Antibody Fv design against Yersinia MyfA

An aspartate on a strand of MyfA, a fimbrial protein from Yersinia, is the landmark of this site. It lies next to a tryptophan, and in the starting antibody Fv two heavy-chain arginines form salt bridges with it. All structures and binding outcomes here are computational predictions, and none has been measured.

Target sequence: MNMKKFVKKPLAIAVLMLASGGMVNMVHAEPTVINSKDISATKTVKEGGSFSVEFKATENEIVSGKLDADTPAFHLVMSDSGEHKGWNVRPTGASEGGQMVSADGTRVDLHTNELSWDNDHWWIDDGSERVEATFFLAAGDEVKAGEYQFTGRVEEYVE

Starting Fv: VH: EVQLLESGGGLVQPGGSLRLSCAASGFTFSKHIMAWVRQAPGKGLEWVSRIRGSSGFTHYADSVKGRFTISRDNSKNTLYLQMNSLRAEDTAVYYCAGLAGPSDRGIRGPPYNFFAHWGQGTLVTVSS VL: DIQMTQSPSSLSASVGDRVTITCRASQSISYYLAWYQQKPGKAPKLLIYKASYLATGVPSRFSGSGSGTEFSLTISGLQPDDFATYYCQQSNSLPWTFGQGTKVEIK

Numbering runs sequentially along each chain, without an antibody scheme. Antibody residues are marked heavy or light, and all others belong to MyfA. Each variant is compared with the parent, the best design at that point.

Heavy Gly53→Arg, in CDR-H2, lowers predicted affinity. The glycine only grazes Trp123 and Asp125 of MyfA, and with arginine the antibody cannot be placed reliably. Although Asp125 offers an opposite charge, there may be too little room for so long a side chain.

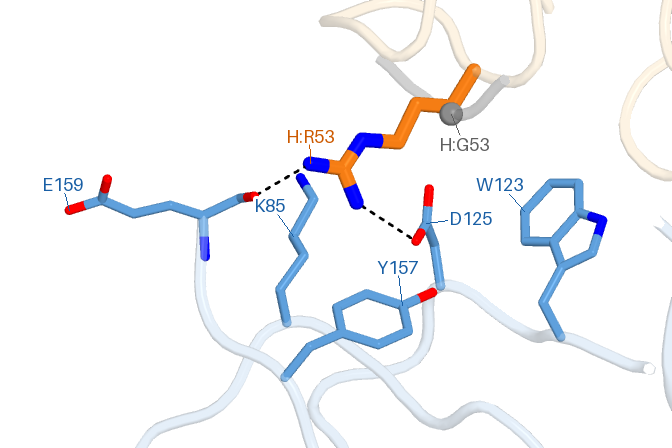
Heavy Gly53→Arg near MyfA Trp123 and Asp125, with the old residue in gray, the new one in orange and target residues in blue. Only one of the repeated predictions is pictured each time, with dashes for its possible hydrogen bonds; only those that persist from model to model count as bonds in the text.

With heavy Asn113→Asp, in CDR-H3, computed binding goes down sharply. The asparagine rests against MyfA Asn119 and hydrogen bonds to its backbone, whereas the variant has no dependable bound model. Aspartate has nearly the same shape but cannot donate a hydrogen bond, and it would bring negative charge near Asp118. Either effect could account for the drop.

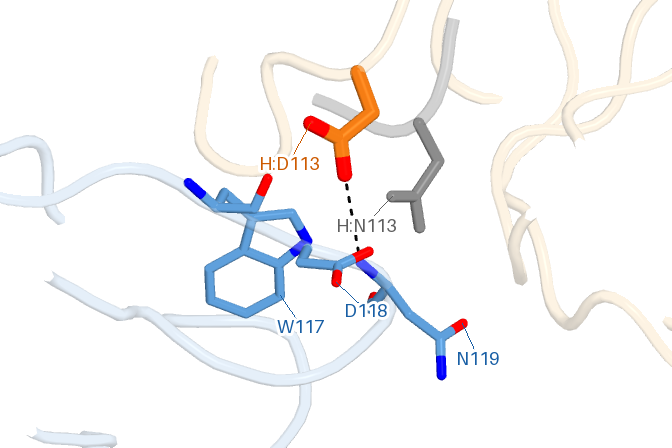
Heavy Asn113→Asp with MyfA Trp117, Asp118 and Asn119.

Heavy Ile33→Leu, in CDR-H1, leaves predicted affinity about the same. Leucine keeps the isoleucine's contact with MyfA Asp118 and also reaches Trp123, while heavy Ser54 gains a hydrogen bond to Lys85. The added contacts bring no clear benefit, and isoleucine stays.

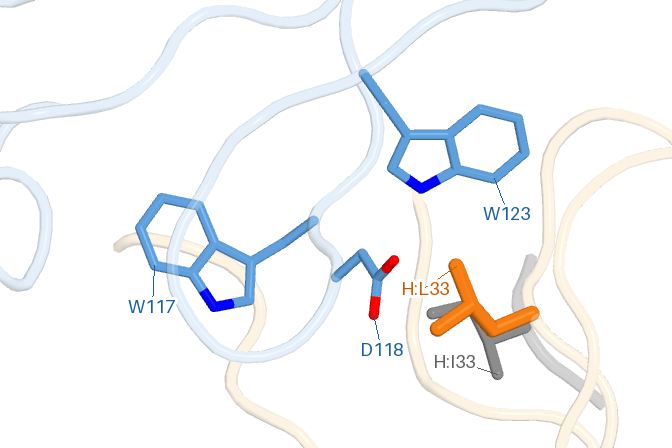
Heavy Ile33→Leu with MyfA Trp117, Asp118 and Trp123.

Heavy Arg50→Tyr, in CDR-H2, is expected to reduce affinity greatly. This arginine supplies one of the salt bridges to MyfA Asp118, and no convincing complex emerges with tyrosine. A neutral ring presumably cannot replace the charge pairing.

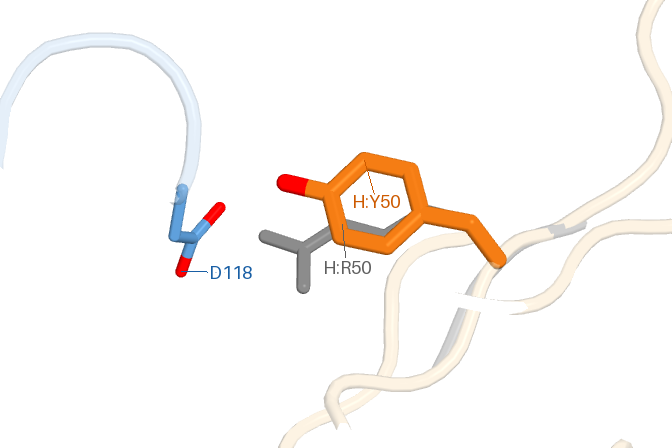
Heavy Arg50→Tyr beside MyfA Asp118, with the variant laid onto the parent's pose.

The calculation is essentially indifferent to light Ser93→Thr, in CDR-L3. Serine just brushes MyfA Asn119, and threonine makes no consistent contact with the target. The side chain appears peripheral, and the parent is kept.

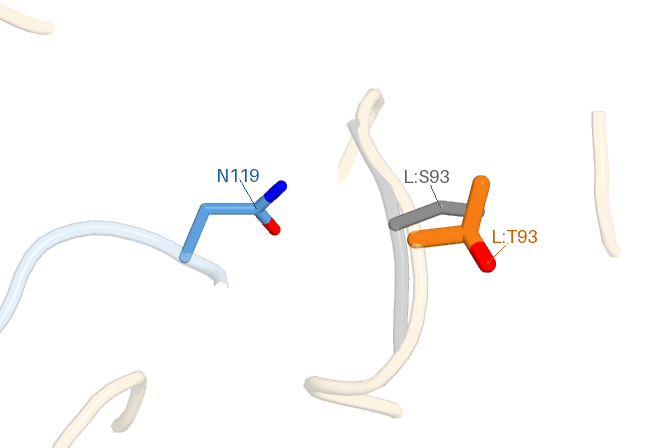
Light Ser93→Thr near MyfA Asn119.

The heavy Pro102→Asn variant is expected to be a weaker binder. This CDR-H3 proline lies against the target's Asn113 and Ser116, and its replacement leaves the binding mode uncertain. The ring may provide both a compact contact surface and a restraint on the long loop, which asparagine would not reproduce.

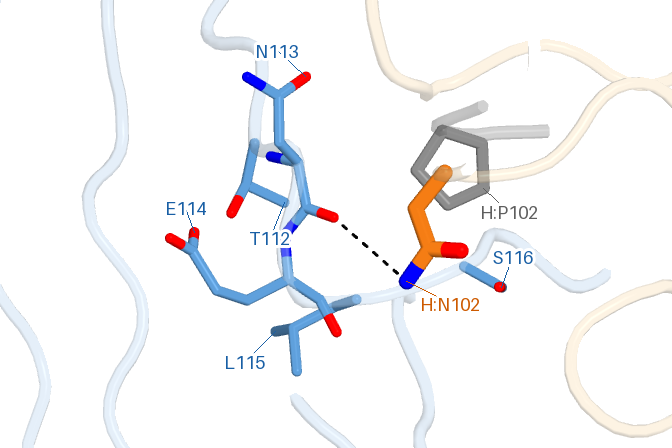
Heavy Pro102→Asn with the MyfA segment from Thr112 to Ser116.

Heavy Pro111→Gly, further along CDR-H3, raises predicted affinity. Proline sits against MyfA Trp117, which glycine hardly reaches, and heavy Tyr112 also loses its packing on that tryptophan. In exchange, heavy Pro110 gains contact with Gly97 of the target. A more flexible backbone may let the neighboring proline settle into a better position. This variant becomes the parent.

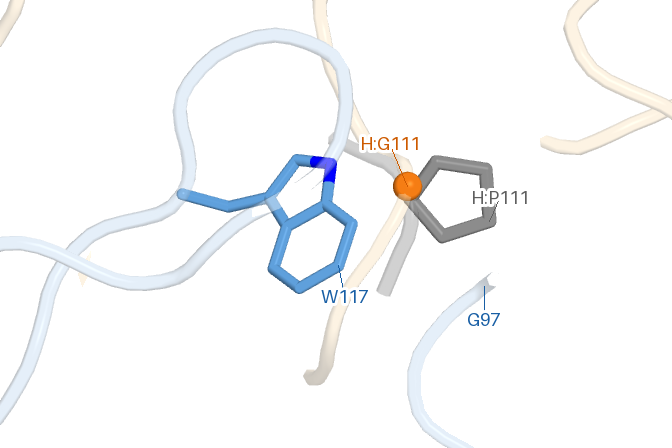
Heavy Pro111→Gly with MyfA Gly97 and Trp117.

Heavy Arg52→Asn, in CDR-H2, is strongly disfavored by the calculation. The arginine forms a salt bridge with MyfA Asp118, lies against that residue and Trp123, and hydrogen bonds to Asn88, His121 and Tyr157. The variant yields no trustworthy pose, probably because asparagine is uncharged and too short to span this network.

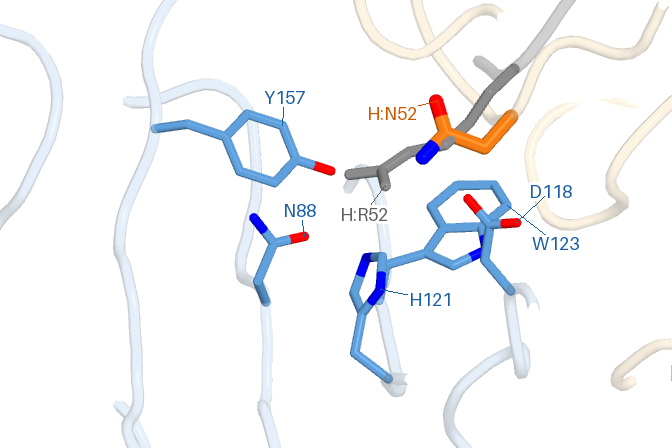
Heavy Arg52→Asn among MyfA Asn88, Asp118, His121, Trp123 and Tyr157.

Predicted affinity is much lower with heavy Ser55→Gly, in the same loop. Serine has only a glancing contact with MyfA Lys85, and glycine has no steady contact at all. The larger changes are elsewhere: heavy Arg52 loses its packing on Asp118 and its hydrogen bond to Tyr157, and heavy Pro110 leaves Gly97. New contacts of heavy Ser54 with Asp125 and heavy Tyr112 with Trp117 do not compensate. The serine may help maintain the loop shape that positions the arginine.

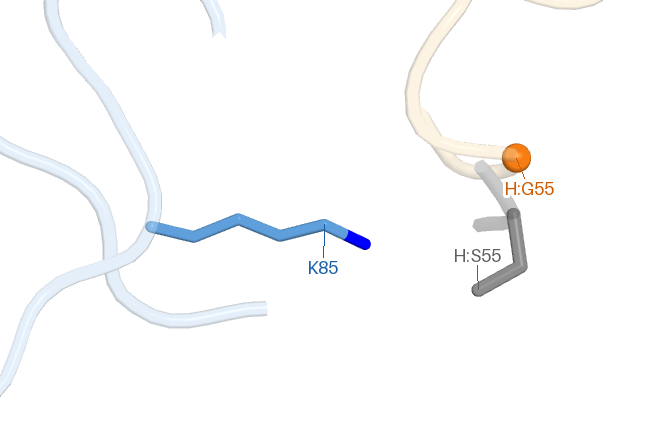
Heavy Ser55→Gly near MyfA Lys85.

Heavy Arg50→Tyr, now made in the parent carrying heavy Gly111, again sends computed binding far down. The salt bridge to MyfA Asp118 is removed, and once more the complex cannot be modelled with confidence. The altered CDR-H3 apparently does not relieve the need for this arginine.

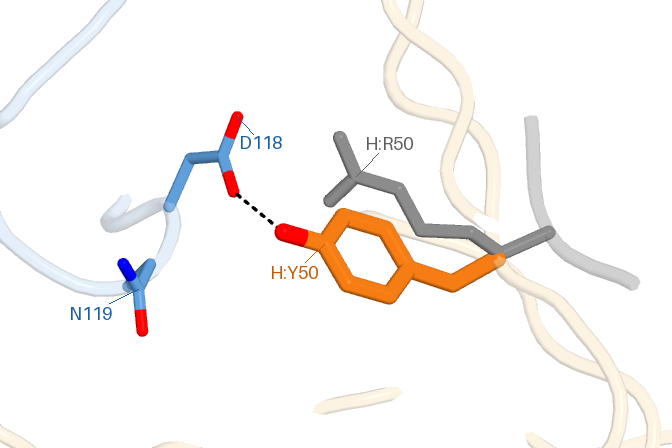
Heavy Arg50→Tyr with MyfA Asp118 and Asn119.

Heavy Tyr112→Asp, in CDR-H3, is expected to enhance affinity. In the parent, the tyrosine only skims MyfA Asp109, His111 and Trp117, and aspartate keeps just a faint contact with Trp117. The pose shifts, however. Heavy Ile107 now meets His111, while heavy Arg108 rests on Ser116 and forms a backbone-to-backbone hydrogen bond with Thr112. Heavy Lys31 and heavy Pro102 lose their contacts with Ser116, and heavy Gly109 loses its backbone hydrogen bond to His111. The gain seems to come from this reseating more than from any bond made by the aspartate. The substitution is carried forward.

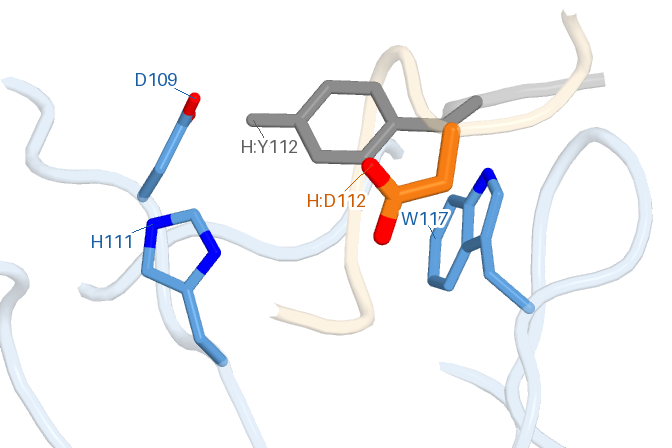
Heavy Tyr112→Asp with MyfA Asp109, His111 and Trp117.

Computed binding holds about steady with light Leu94→His, in CDR-L3. Both residues lie against MyfA Asn119 and hydrogen bond to it through their own backbone, an interaction that plausibly depends little on the side chain. Leucine is retained.

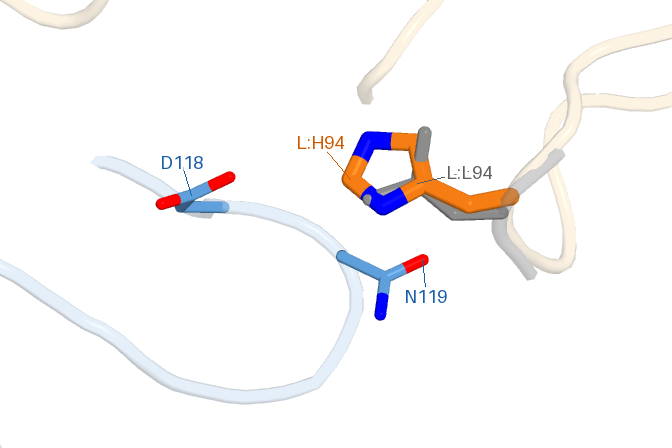
Light Leu94→His with MyfA Asp118 and Asn119.

The calculation favors heavy Arg108→Ile, in CDR-H3. Isoleucine preserves the backbone hydrogen bonds to MyfA Thr112 and Trp122 and the contact with Ser116, but packs against Trp117 in place of Leu115. Elsewhere, heavy Lys31 regains its backbone hydrogen bond to Ser116, heavy Ile107 reaches the target's Asn113, and light Lys50 hydrogen bonds to His111. The arginine's original salt bridge to Asp141 is already absent in the parent, so a branched hydrophobic side chain beside the tryptophan is probably a better use of the position. This is the new parent.

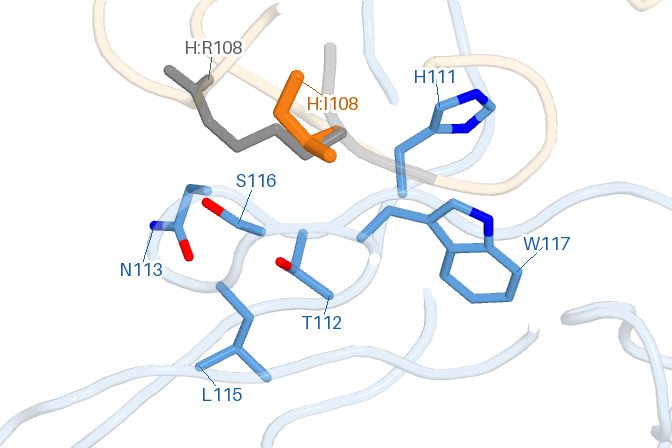
Heavy Arg108→Ile with MyfA Thr112, Leu115, Ser116 and Trp117.

Heavy Gly106→Lys, also in CDR-H3, is expected to give a stronger binder. Glycine and lysine alike make only marginal contact with the target's Thr112 and Asn113. Over in CDR-H2, heavy Ser54 gains a hydrogen bond to Asp125 and heavy Ser55 settles against Tyr157, while in CDR-H1 heavy Lys31 loses its bond to Ser116. The lysine's own contacts do not explain the improvement. The substitution is kept.

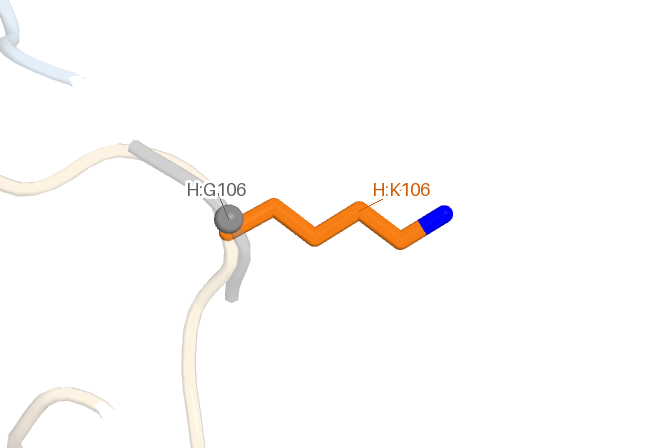
Heavy Gly106→Lys, with no MyfA residue close enough to be drawn.

Heavy Gly109→Pro makes predicted affinity far lower. This CDR-H3 glycine lightly touches MyfA Leu110, His111, Trp117 and Trp122, whereas proline grazes Asp109 and His111 in a shifted pose. Heavy Ile107 comes away from Asp70 and His111, and heavy Ser55 from Tyr157. Heavy Lys31 and heavy Pro102 recover contact with Ser116, and heavy Arg105 hydrogen bonds to the target's Asn113, but these gains fall short. Proline's bulk or restricted backbone likely unseats the loop.

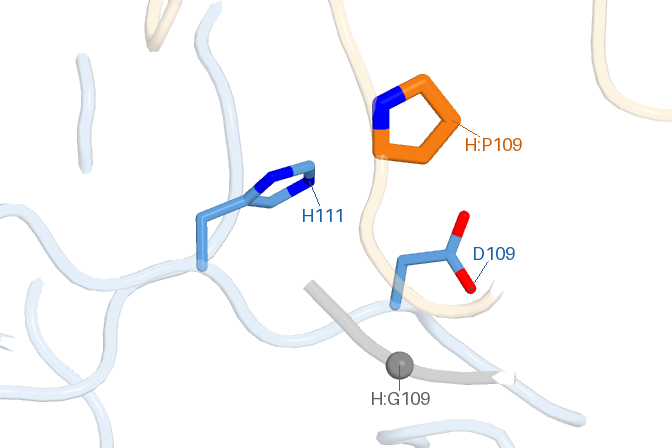
Heavy Gly109→Pro with MyfA Asp109 and His111, with the parent laid onto the variant's pose.

Light Tyr31→Asn, in CDR-L1, has little effect on predicted affinity. The tyrosine's hydrogen bond to MyfA Asp109 disappears, asparagine finds no lasting partner, and heavy Ser55 loses its contact with Tyr157. That hydrogen bond appears dispensable, but with nothing gained the parent stands.

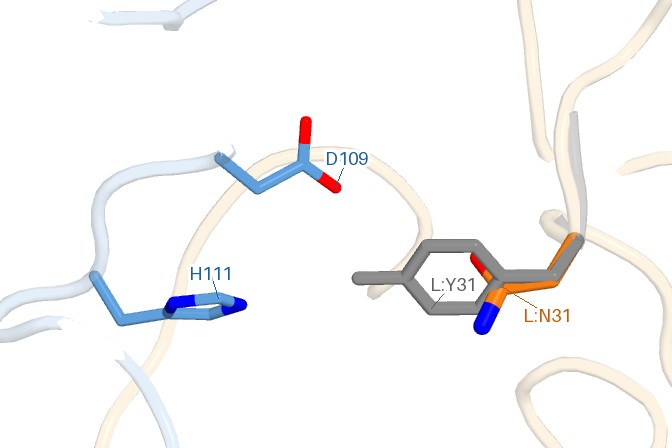
Light Tyr31→Asn with MyfA Asp109 and His111.

For heavy Gly109→Gln, computed binding goes down steeply. Where glycine fits beside MyfA Leu110, His111, Trp117 and Trp122, glutamine gives no reliable bound arrangement. Since flexible glutamine and rigid proline are both strongly disfavored, the position probably lacks room for a side chain or needs a backbone conformation that suits glycine.

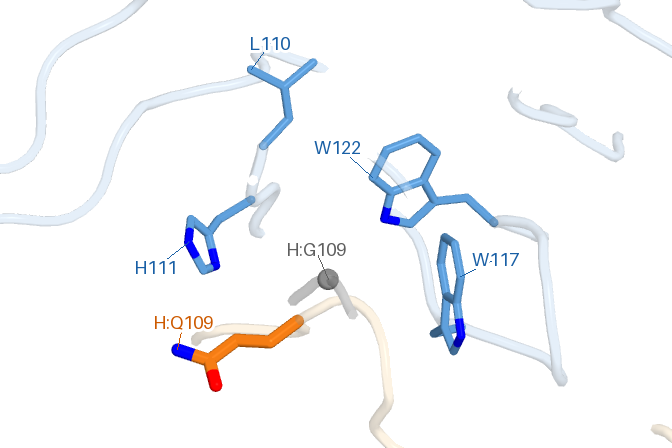
Heavy Gly109→Gln with MyfA Leu110, His111, Trp117 and Trp122.

The best design overall carries heavy Gly106→Lys/Arg108→Ile/Pro111→Gly/Tyr112→Asp, all in CDR-H3, with the light chain unchanged. Its predicted affinity is much higher than that of the starting Fv, and its interface is modelled with confidence.

Final Fv: VH: EVQLLESGGGLVQPGGSLRLSCAASGFTFSKHIMAWVRQAPGKGLEWVSRIRGSSGFTHYADSVKGRFTISRDNSKNTLYLQMNSLRAEDTAVYYCAGLAGPSDRKIIGPGDNFFAHWGQGTLVTVSS VL: DIQMTQSPSSLSASVGDRVTITCRASQSISYYLAWYQQKPGKAPKLLIYKASYLATGVPSRFSGSGSGTEFSLTISGLQPDDFATYYCQQSNSLPWTFGQGTKVEIK

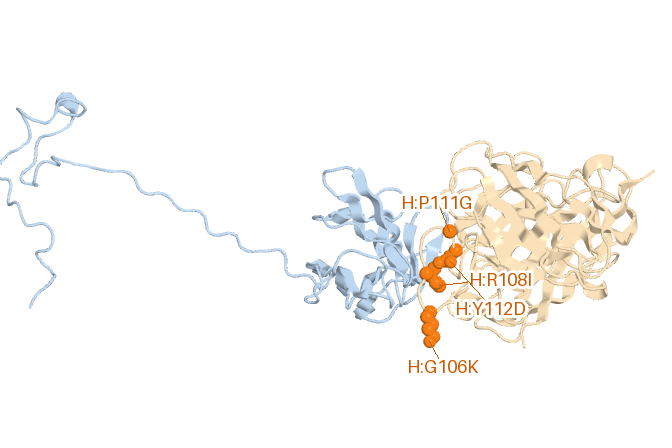
The whole final complex, with MyfA in pale blue, the Fv in pale orange and the side chains that differ from the start as orange spheres.

Against MyfA, the predictions favor a binder that surrounds Asp118 with positive charge. Heavy positions 50 and 52 call for arginine, the latter also reaching Asn88, His121, Trp123 and Tyr157. Around them, heavy 33 accepts isoleucine or leucine, heavy 53 does better as glycine than as arginine, and heavy 55 does much better as serine than as glycine. Heavy Asn113 offers a neutral amide to the target's backbone at Trp117 and Asn119, and aspartate is a poor substitute.

The predictions also favor a CDR-H3 that lies along the target from His111 to Trp117, using hydrophobic side chains and backbone hydrogen bonds. Heavy Ile107, Ile108 and Pro110 provide the packing. Glycine at heavy 109 and 111, aspartate at heavy 112 and lysine at heavy 106 are preferred despite little direct contact, possibly because they influence how the loop sits. Light positions 31, 93 and 94 tolerate the substitutions tried. The changes to avoid, by these calculations, are removing either arginine at Asp118, putting an acid at heavy 113, adding a side chain at heavy 109, and assuming that residues such as heavy Ser55 and Pro102 are free to change because their contacts look modest.